The target was a NUDIX domain-containing protein from Streptomyces.

Target sequence: MTTVGVGVVVRDTEGRVLAGWRVKDPARPCWSLPGGHLEPGESPADAALRELREETGLVGADARPFVMVVDEWQGGTRVTTGVHVRLAAAGQPALTEPEVFARWEWLDDPRDSLFTASEHVLDAWYGRPLSAGAVARHGLGDGDGLDGPGRVDGR

Starting minibinder: MTRKEAEKYLDDILEKIVKRHKGKFSDEVIEIMKDIMQELIDSAFKDKSDDSEVDPSDMPVFDPFKN

Folding the sequences together gives this model.
Amino acid sequence: MTTVGVGVVVRDTEGRVLAGWRVKDPARPCWSLPGGHLEPGESPADAALRELREETGLVGADARPFVMVVDEWQGGTRVTTGVHVRLAAAGQPALTEPEVFARWEWLDDPRDSLFTASEHVLDAWYGRPLSAGAVARHGLGDGDGLDGPGRVDGR
Amino acid sequence: MTRKEAEKYLDDILEKIVKRHKGKFSDEVIEIMKDIMQELIDSAFKDKSDDSEVDPSDMPVFDPFKN
Repeated sequence: MTTVGVGVVVRDTEGRVLAGWRVKDPARPCWSLPGGHLEPGESPADAALRELREETGLVGADARPFVMVVDEWQGGTRVTTGVHVRLAAAGQPALTEPEVFARWEWLDDPRDSLFTASEHVLDAWYGRPLSAGAVARHGLGDGDGLDGPGRVDGR
Repeated sequence: MTRKEAEKYLDDILEKIVKRHKGKFSDEVIEIMKDIMQELIDSAFKDKSDDSEVDPSDMPVFDPFKN
């Protein structure tokens, strides 16, 4: 069984990314990007804008897909699109689903306690080795290639 | 690479992903993945002329195919 979803990257003026402290599924609390599953017929850009609004109340003005990640999770496959969203106006996130996310924070290069889909998207955002990098930090090293020249330009 | 080369590049990657994960993707999901890949291409070429070129790193597709 395959799930298809998005992970949303929104930055503040200091370049920090928005993450929520997720307290419901998976099995333990972790940081997660805003996001969720695509609805039928929905593009990744549209899903990113919808999920961001639903989960935080923030309204995006521009959504740009920048990575597609395919991995395995809970015995199935998962396709996650990382989408960079620029806000329509400055603002702070609201806790619209407090039973799912206990708080939203602006984090600088978060690396620990990340939901794996969010970790993969952020690996691409920061030019880090993907997943193999997370698993590889325990056994493989930087086997899949280079850290990019940093980040996708202009974001 | 040019837009046409990027389309072939990602199409080849999709074929490898589908082969590696044989039986895991329905035709509907494969079509969604094709659409996502087209959006990655469109994003990489945004505000560029048809003669512009991009790098593979502007259209990353990550897959744990090492295992």

All structures and binding outcomes here were computed, with no affinity measurements behind them.

The first variant made the change V61→I in the binder's strand, where valine rested against target M68. Following this change, predicted binding was essentially unaltered, so the starting design remained the parent, the best design so far. Isoleucine touched the same methionine, and its extra methyl group apparently added little.

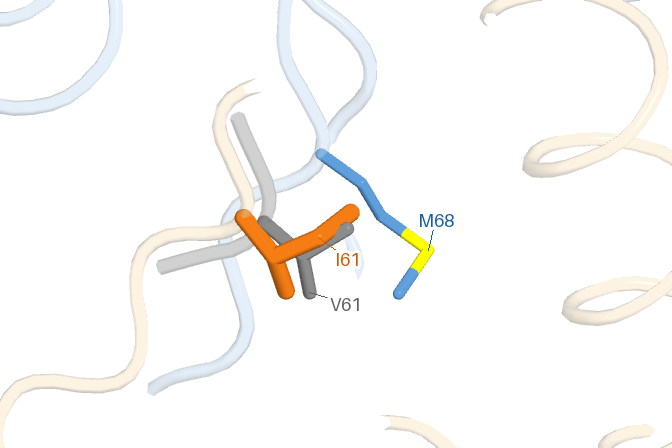
V61→I beside target M68, with the old side chain in gray, the new one in orange and the target in blue. Only one of the repeated predictions is pictured each time, with dashes for its possible hydrogen bonds; the discussion ignores those that don't recur across predictions.

M33→Y replaced a methionine in the binder's second helix that lay against target M68 and V79. Versus the parent, this variant was predicted to be a far weaker binder and was dropped. It could not be placed reliably on the target. A rigid, polar-tipped ring may not have fitted where flexible methionine did.

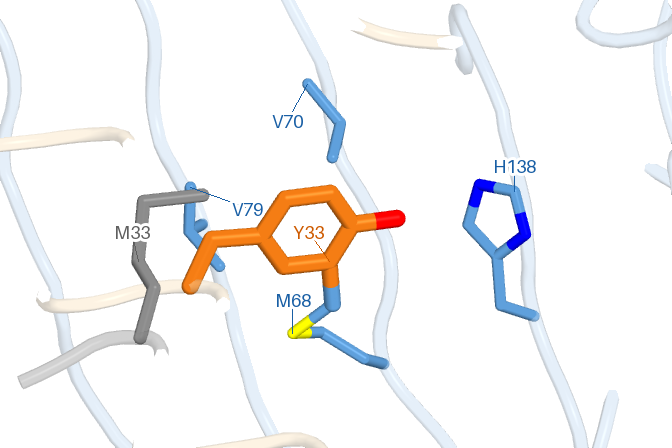
M33→Y with target M68, V70, V79 and H138.

In I32→V + I36→K + K46→R, the binder's second helix gave up I32, which grazed target V4 and L38, and I36, which contacted target P44, M68 and T81. Binder loop residue K46 had formed a salt bridge with target D62. The expected result was a large loss of binding, and no dependable pose emerged. Placing lysine's charge in a mostly nonpolar site was a plausible cause, though it was not tested alone.

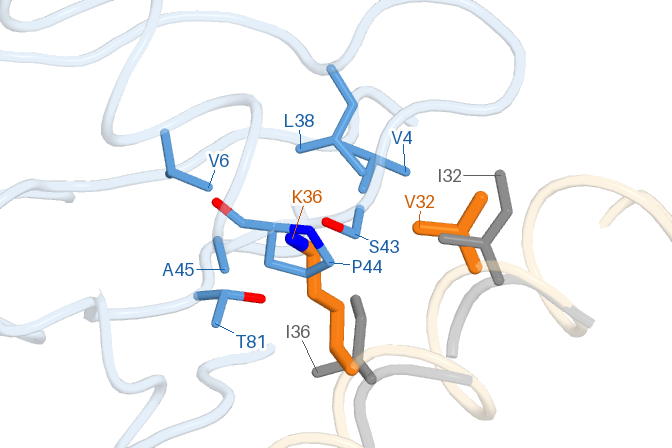
I36→K and I32→V laid onto the parent's pose, near target V4, L38, P44 and T81.

F25→M + I32→G changed a binder loop phenylalanine lying on target T2 and T77, plus the lightly engaged I32. Following these changes, predicted binding was sharply reduced, leaving no trustworthy pose. Losing the ring could have loosened the packing, and glycine could have destabilized the helix.

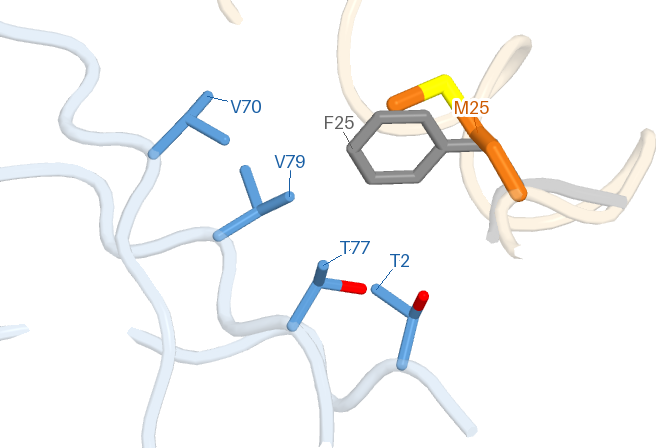
F25→M laid onto the parent's pose, with target T2, V70, T77 and V79.

V29→Y + K46→E + P60→S altered a second-helix valine touching target T2, the lysine paired with target D62, and a strand proline that sat on target F66 and V67 and made a backbone hydrogen bond with M68. Versus the parent, this variant was modelled as much weaker, and its placement was uncertain. Glutamate may have repelled target D62, but tyrosine's bulk or the loss of proline's packing could also have mattered.

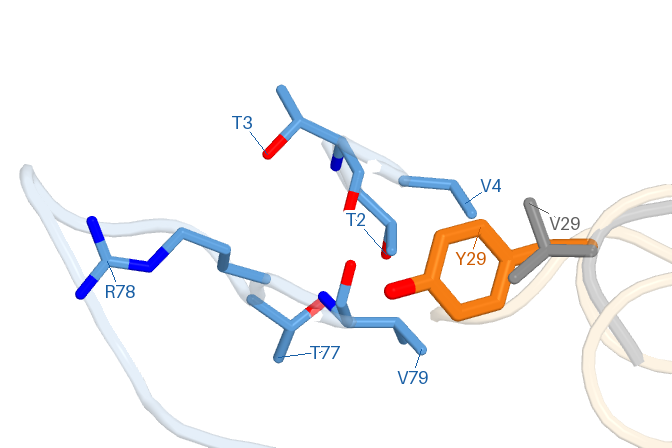
V29→Y laid onto the parent's pose, near target T2, V4, T77 and V79.

H21→Y + P60→Q replaced that same proline along with a binder loop histidine touching target V70. The predicted result was an improvement in binding, and this variant became the parent. In a shifted pose, binder Y21 reached target V70, E72 and T77, while Q60 paired its backbone with target F66 as well as M68. Unlike proline, glutamine has a backbone NH to donate, which may have extended the strand pairing. The larger ring at 21 could equally have helped.

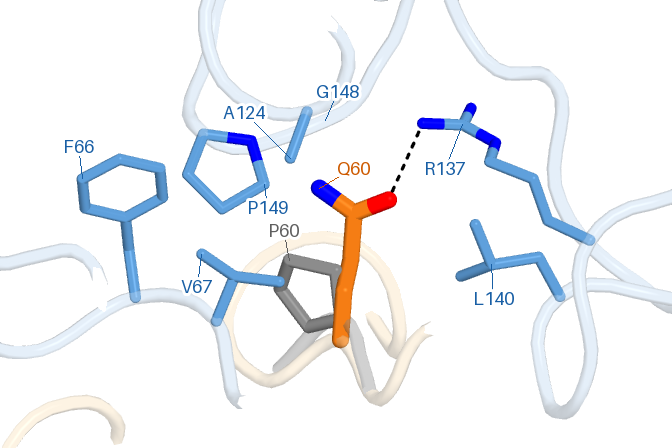
P60→Q with target residues including F66, V67 and A124.

I17→T + V29→A + I36→F changed binder helix residues that contacted the target at V70, at T2, and at P44, M68 and T81, respectively. Following these changes, computed binding was greatly reduced, with no reliable pose to inspect. Threonine and alanine offered less nonpolar surface, while phenylalanine may have crowded its site.

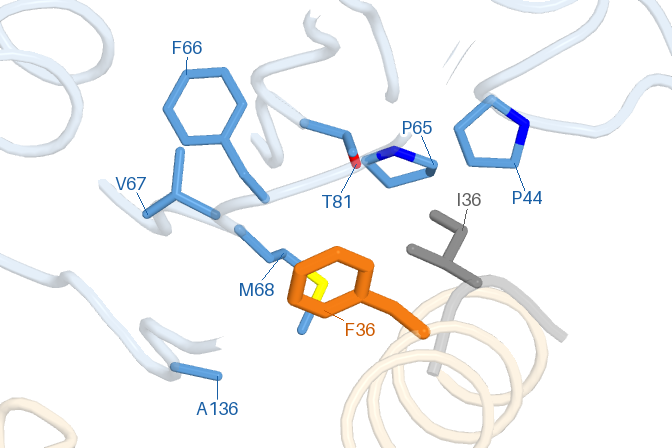
I36→F near target P44, P65, M68 and T81.

Y9→K replaced a tyrosine in the binder's first helix that had no consistent target contact. Versus the parent, this variant was predicted to be an equally good binder and was not kept. The pose moved and lysine met target L140, a contact that seemed to be worth little.

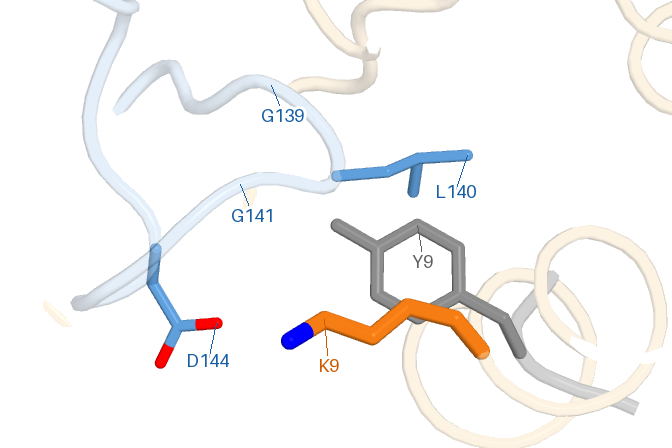
Y9→K beside target G139, L140, G141 and D144.

F62→R changed a binder strand residue that touched target V69, D123, A124 and R137 and shared a backbone hydrogen bond with M68. The expected result was stronger binding, and the change was carried forward. As the pose adjusted, R62 paired its backbone with target M68 and V70, lay against V67, A124 and L130, and hydrogen-bonded to the backbone of R128. Binder Y21 also gained a hydrogen bond to the backbone of target V70. Arginine probably suited this site because its long stem could cover nonpolar residues while its tip reached a backbone carbonyl.

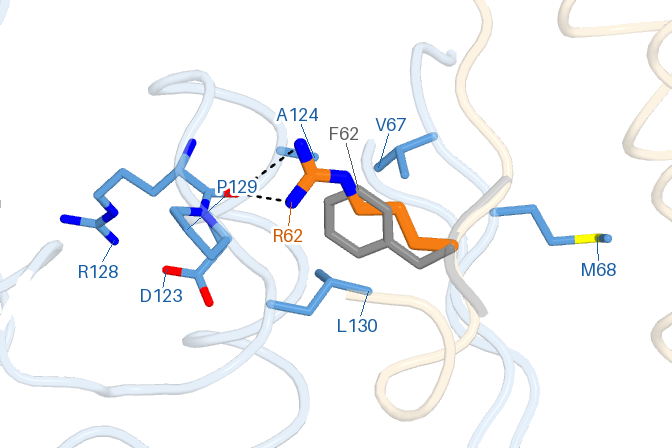
F62→R with target V67, M68, A124, R128 and L130.

S57→A changed a binder loop serine that only brushed target F66. Following this change, predicted binding was about the same, and the parent stayed. Alanine brushed the same residue, suggesting that the hydroxyl had contributed little.

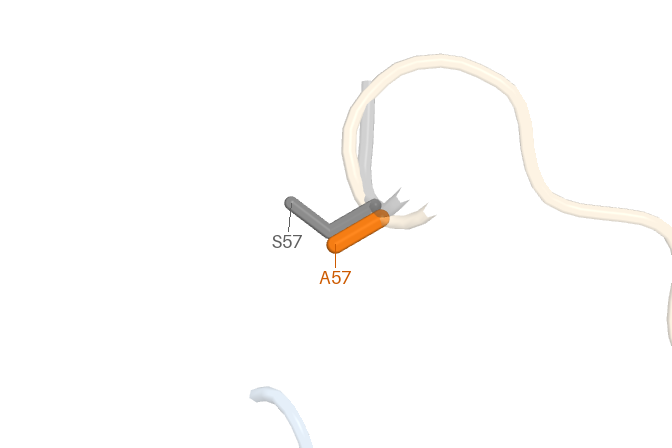
S57→A, with no target residue close enough to be drawn.

I32→L + D58→S involved binder I32, by now settled against target V4, and a loop aspartate at the fringe of target P65 and F66. Versus the parent, this variant was modelled as comparable and was set aside. Both new residues kept the old contacts, so leucine seemed an adequate substitute on this nonpolar patch.

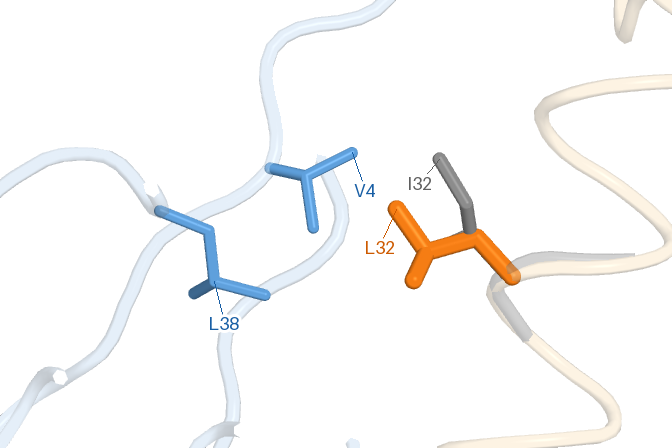
I32→L near target V4 and L38, with the parent laid onto the new pose.

K46→R + R62→F + D63→N changed the binder lysine paired with target D62, the arginine bonded to target R128, and a loop aspartate grazing target V70 and L130. The predicted result was a loss of binding, so the parent stood. Binder R46 kept the salt bridge and N63 skimmed target V135. In the shifted pose, F62 touched target V69, L130 and V135 but lacked the hydrogen bonds to V70 and R128. Undoing F62→R was the likeliest cause, given that change's effect alone.

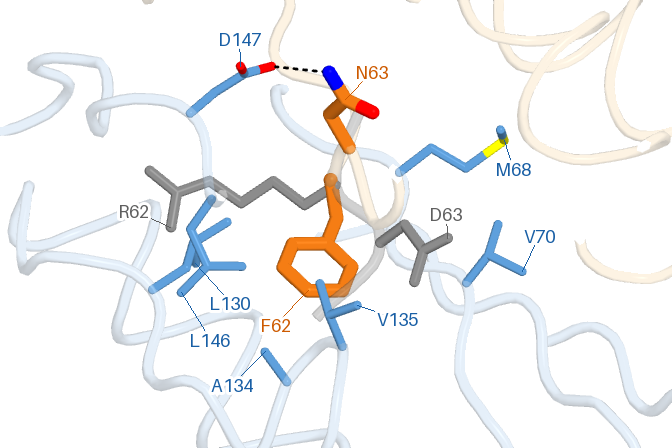
R62→F and D63→N near target M68, V70, L130 and V135, with the parent laid onto the new pose.

L40→I + F65→G changed a second-helix leucine resting on target P65, F66 and V67, and a binder loop residue with no lasting target contact. Following these changes, predicted binding was enhanced, and both entered the parent. I40 kept leucine's contacts and added target M68, while G65 stayed off the target. Isoleucine's branching may have fitted the target strand better, although an indirect effect of glycine could not be excluded.

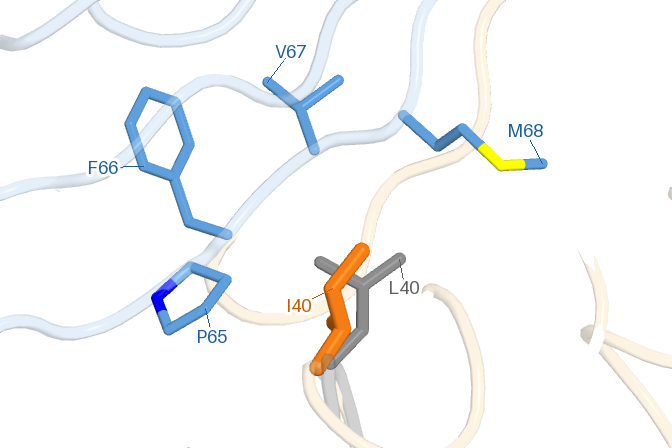
L40→I against target P65, F66, V67 and M68.

R62→A shortened the binder arginine, which in this parent touched target A124 and bonded to the backbone of R128. Versus the parent, this variant was predicted to be the weaker binder by a wide margin. The pose shifted, and alanine kept the backbone pairing with target M68 and V70 and touched V69 and L130, but reached neither A124 nor R128. Strand pairing apparently could not make up for the missing side chain.

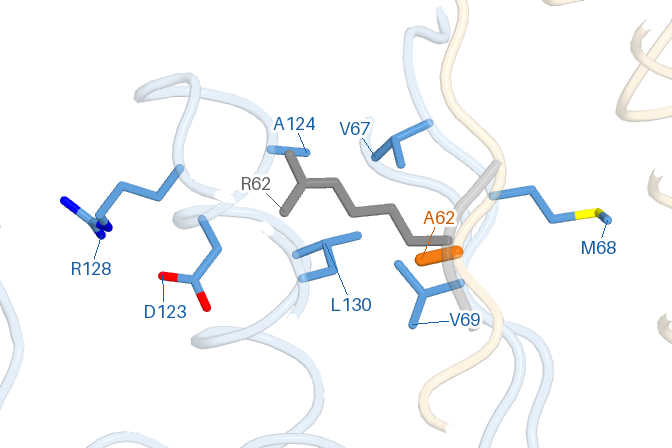
R62→A with target M68, V69, A124, R128 and L130.

K22→P + S52→D + D63→V all fell in binder loops, where K22 and S52 had no stable target contact and D63 only grazed target V70. The computed result was an improvement in binding, making this the new parent. P22 and D52 stayed off the target, while binder V63 and K16 both met target L146. Trading a carboxylate for a nonpolar group beside leucine may have helped, as might stiffening a loop with proline, but no change was isolated.

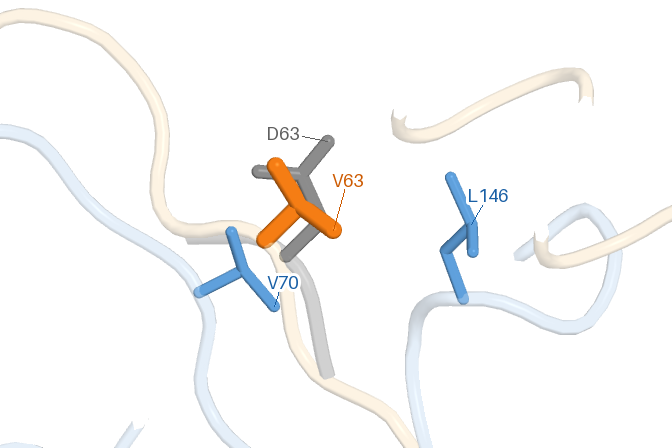
D63→V with target V70 and L146.

S57→A was tried again, with the binder serine now lying against target R151. Following this change, expected binding was effectively unaltered, and serine was retained. Alanine only brushed target F66, the contacts with target L146 disappeared, and binder R20 met target V135. These outlying contacts therefore looked exchangeable.

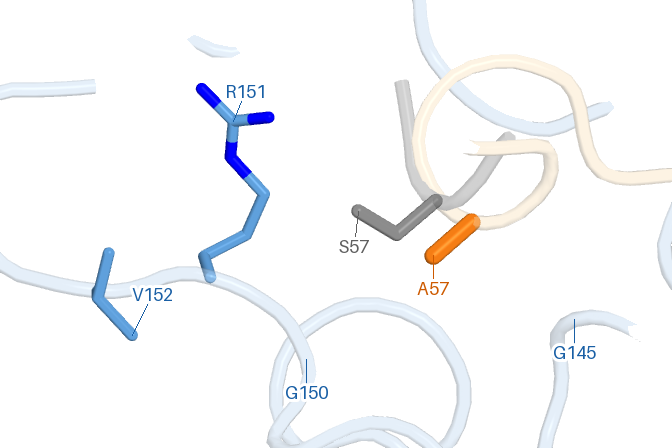
S57→A near target G145, G150, R151 and V152.

Q60→G + V61→I + R62→M rewrote the binder's strand. Q60 had touched target V67 and A124 and bonded to the backbone of A124, V61 had skimmed target M68, L146 and D147, and R62 had bonded to target R128. The predicted result was a large loss of binding. Backbone pairing survived in a shifted pose, with I61 on target M68 and M62 on target V67, V69, A124 and D147. However, the hydrogen bonds to A124 and R128 were gone, and binder Y21 had left target V70 and D71. Losing those polar anchors plausibly contributed, as might glycine's flexibility in a strand.

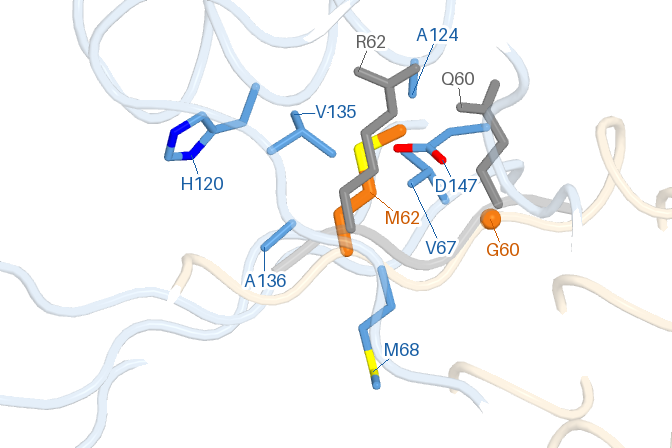
R62→M and Q60→G with target V67, M68, A124 and D147.

The best design overall carried H21→Y + K22→P + L40→I + S52→D + P60→Q + F62→R + D63→V + F65→G, and was predicted to bind far better than the starting design.

Its sequence: MTRKEAEKYLDDILEKIVKRYPGKFSDEVIEIMKDIMQEIIDSAFKDKSDDDEVDPSDMQVRVPGKN

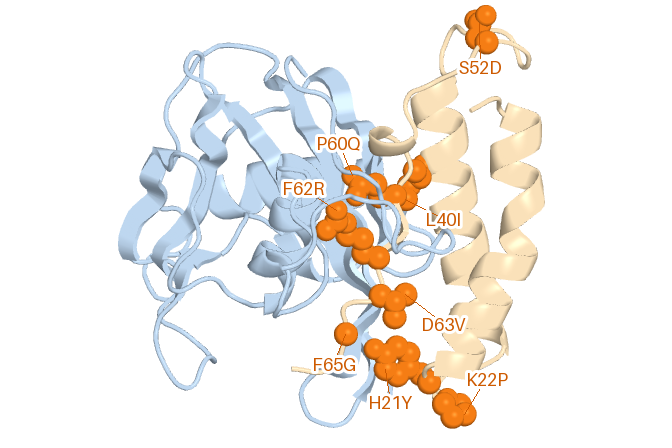
The whole final complex, with the target in pale blue, the binder in pale orange and side chains that differ from the start as orange spheres.

The predictions favored a binder strand paired with the target's backbone at F66, M68 and V70. The clearest side-chain preference was arginine at binder position 62, which reached the backbone of target R128 and outperformed both phenylalanine and alanine. Glutamine at 60 and tyrosine at 21 were favored as a pair, the first ending up bonded to target A124 and the second covering target V70, D71, E72 and T77.

Around that strand, the favored designs kept nonpolar side chains of moderate size: binder M33, I36, M37 and I40 around target M68, I17 on target V70, V29 on target T2, and isoleucine or leucine at 32 on target V4. They also kept the ring of binder F25 against target T2 and T77. Valine at 63 belonged to a favored combination, while binder positions 9, 57, 58 and 61 tolerated substitution without predicted gain.

The predictions argued most directly against tyrosine at binder position 33 and alanine at 62. With less certainty, because the changes came in groups, they also disfavored charge or aromatic bulk at 36, glycine at 32 or 60, charge reversal at 46, and disturbing the nonpolar residues at 17, 25 and 29.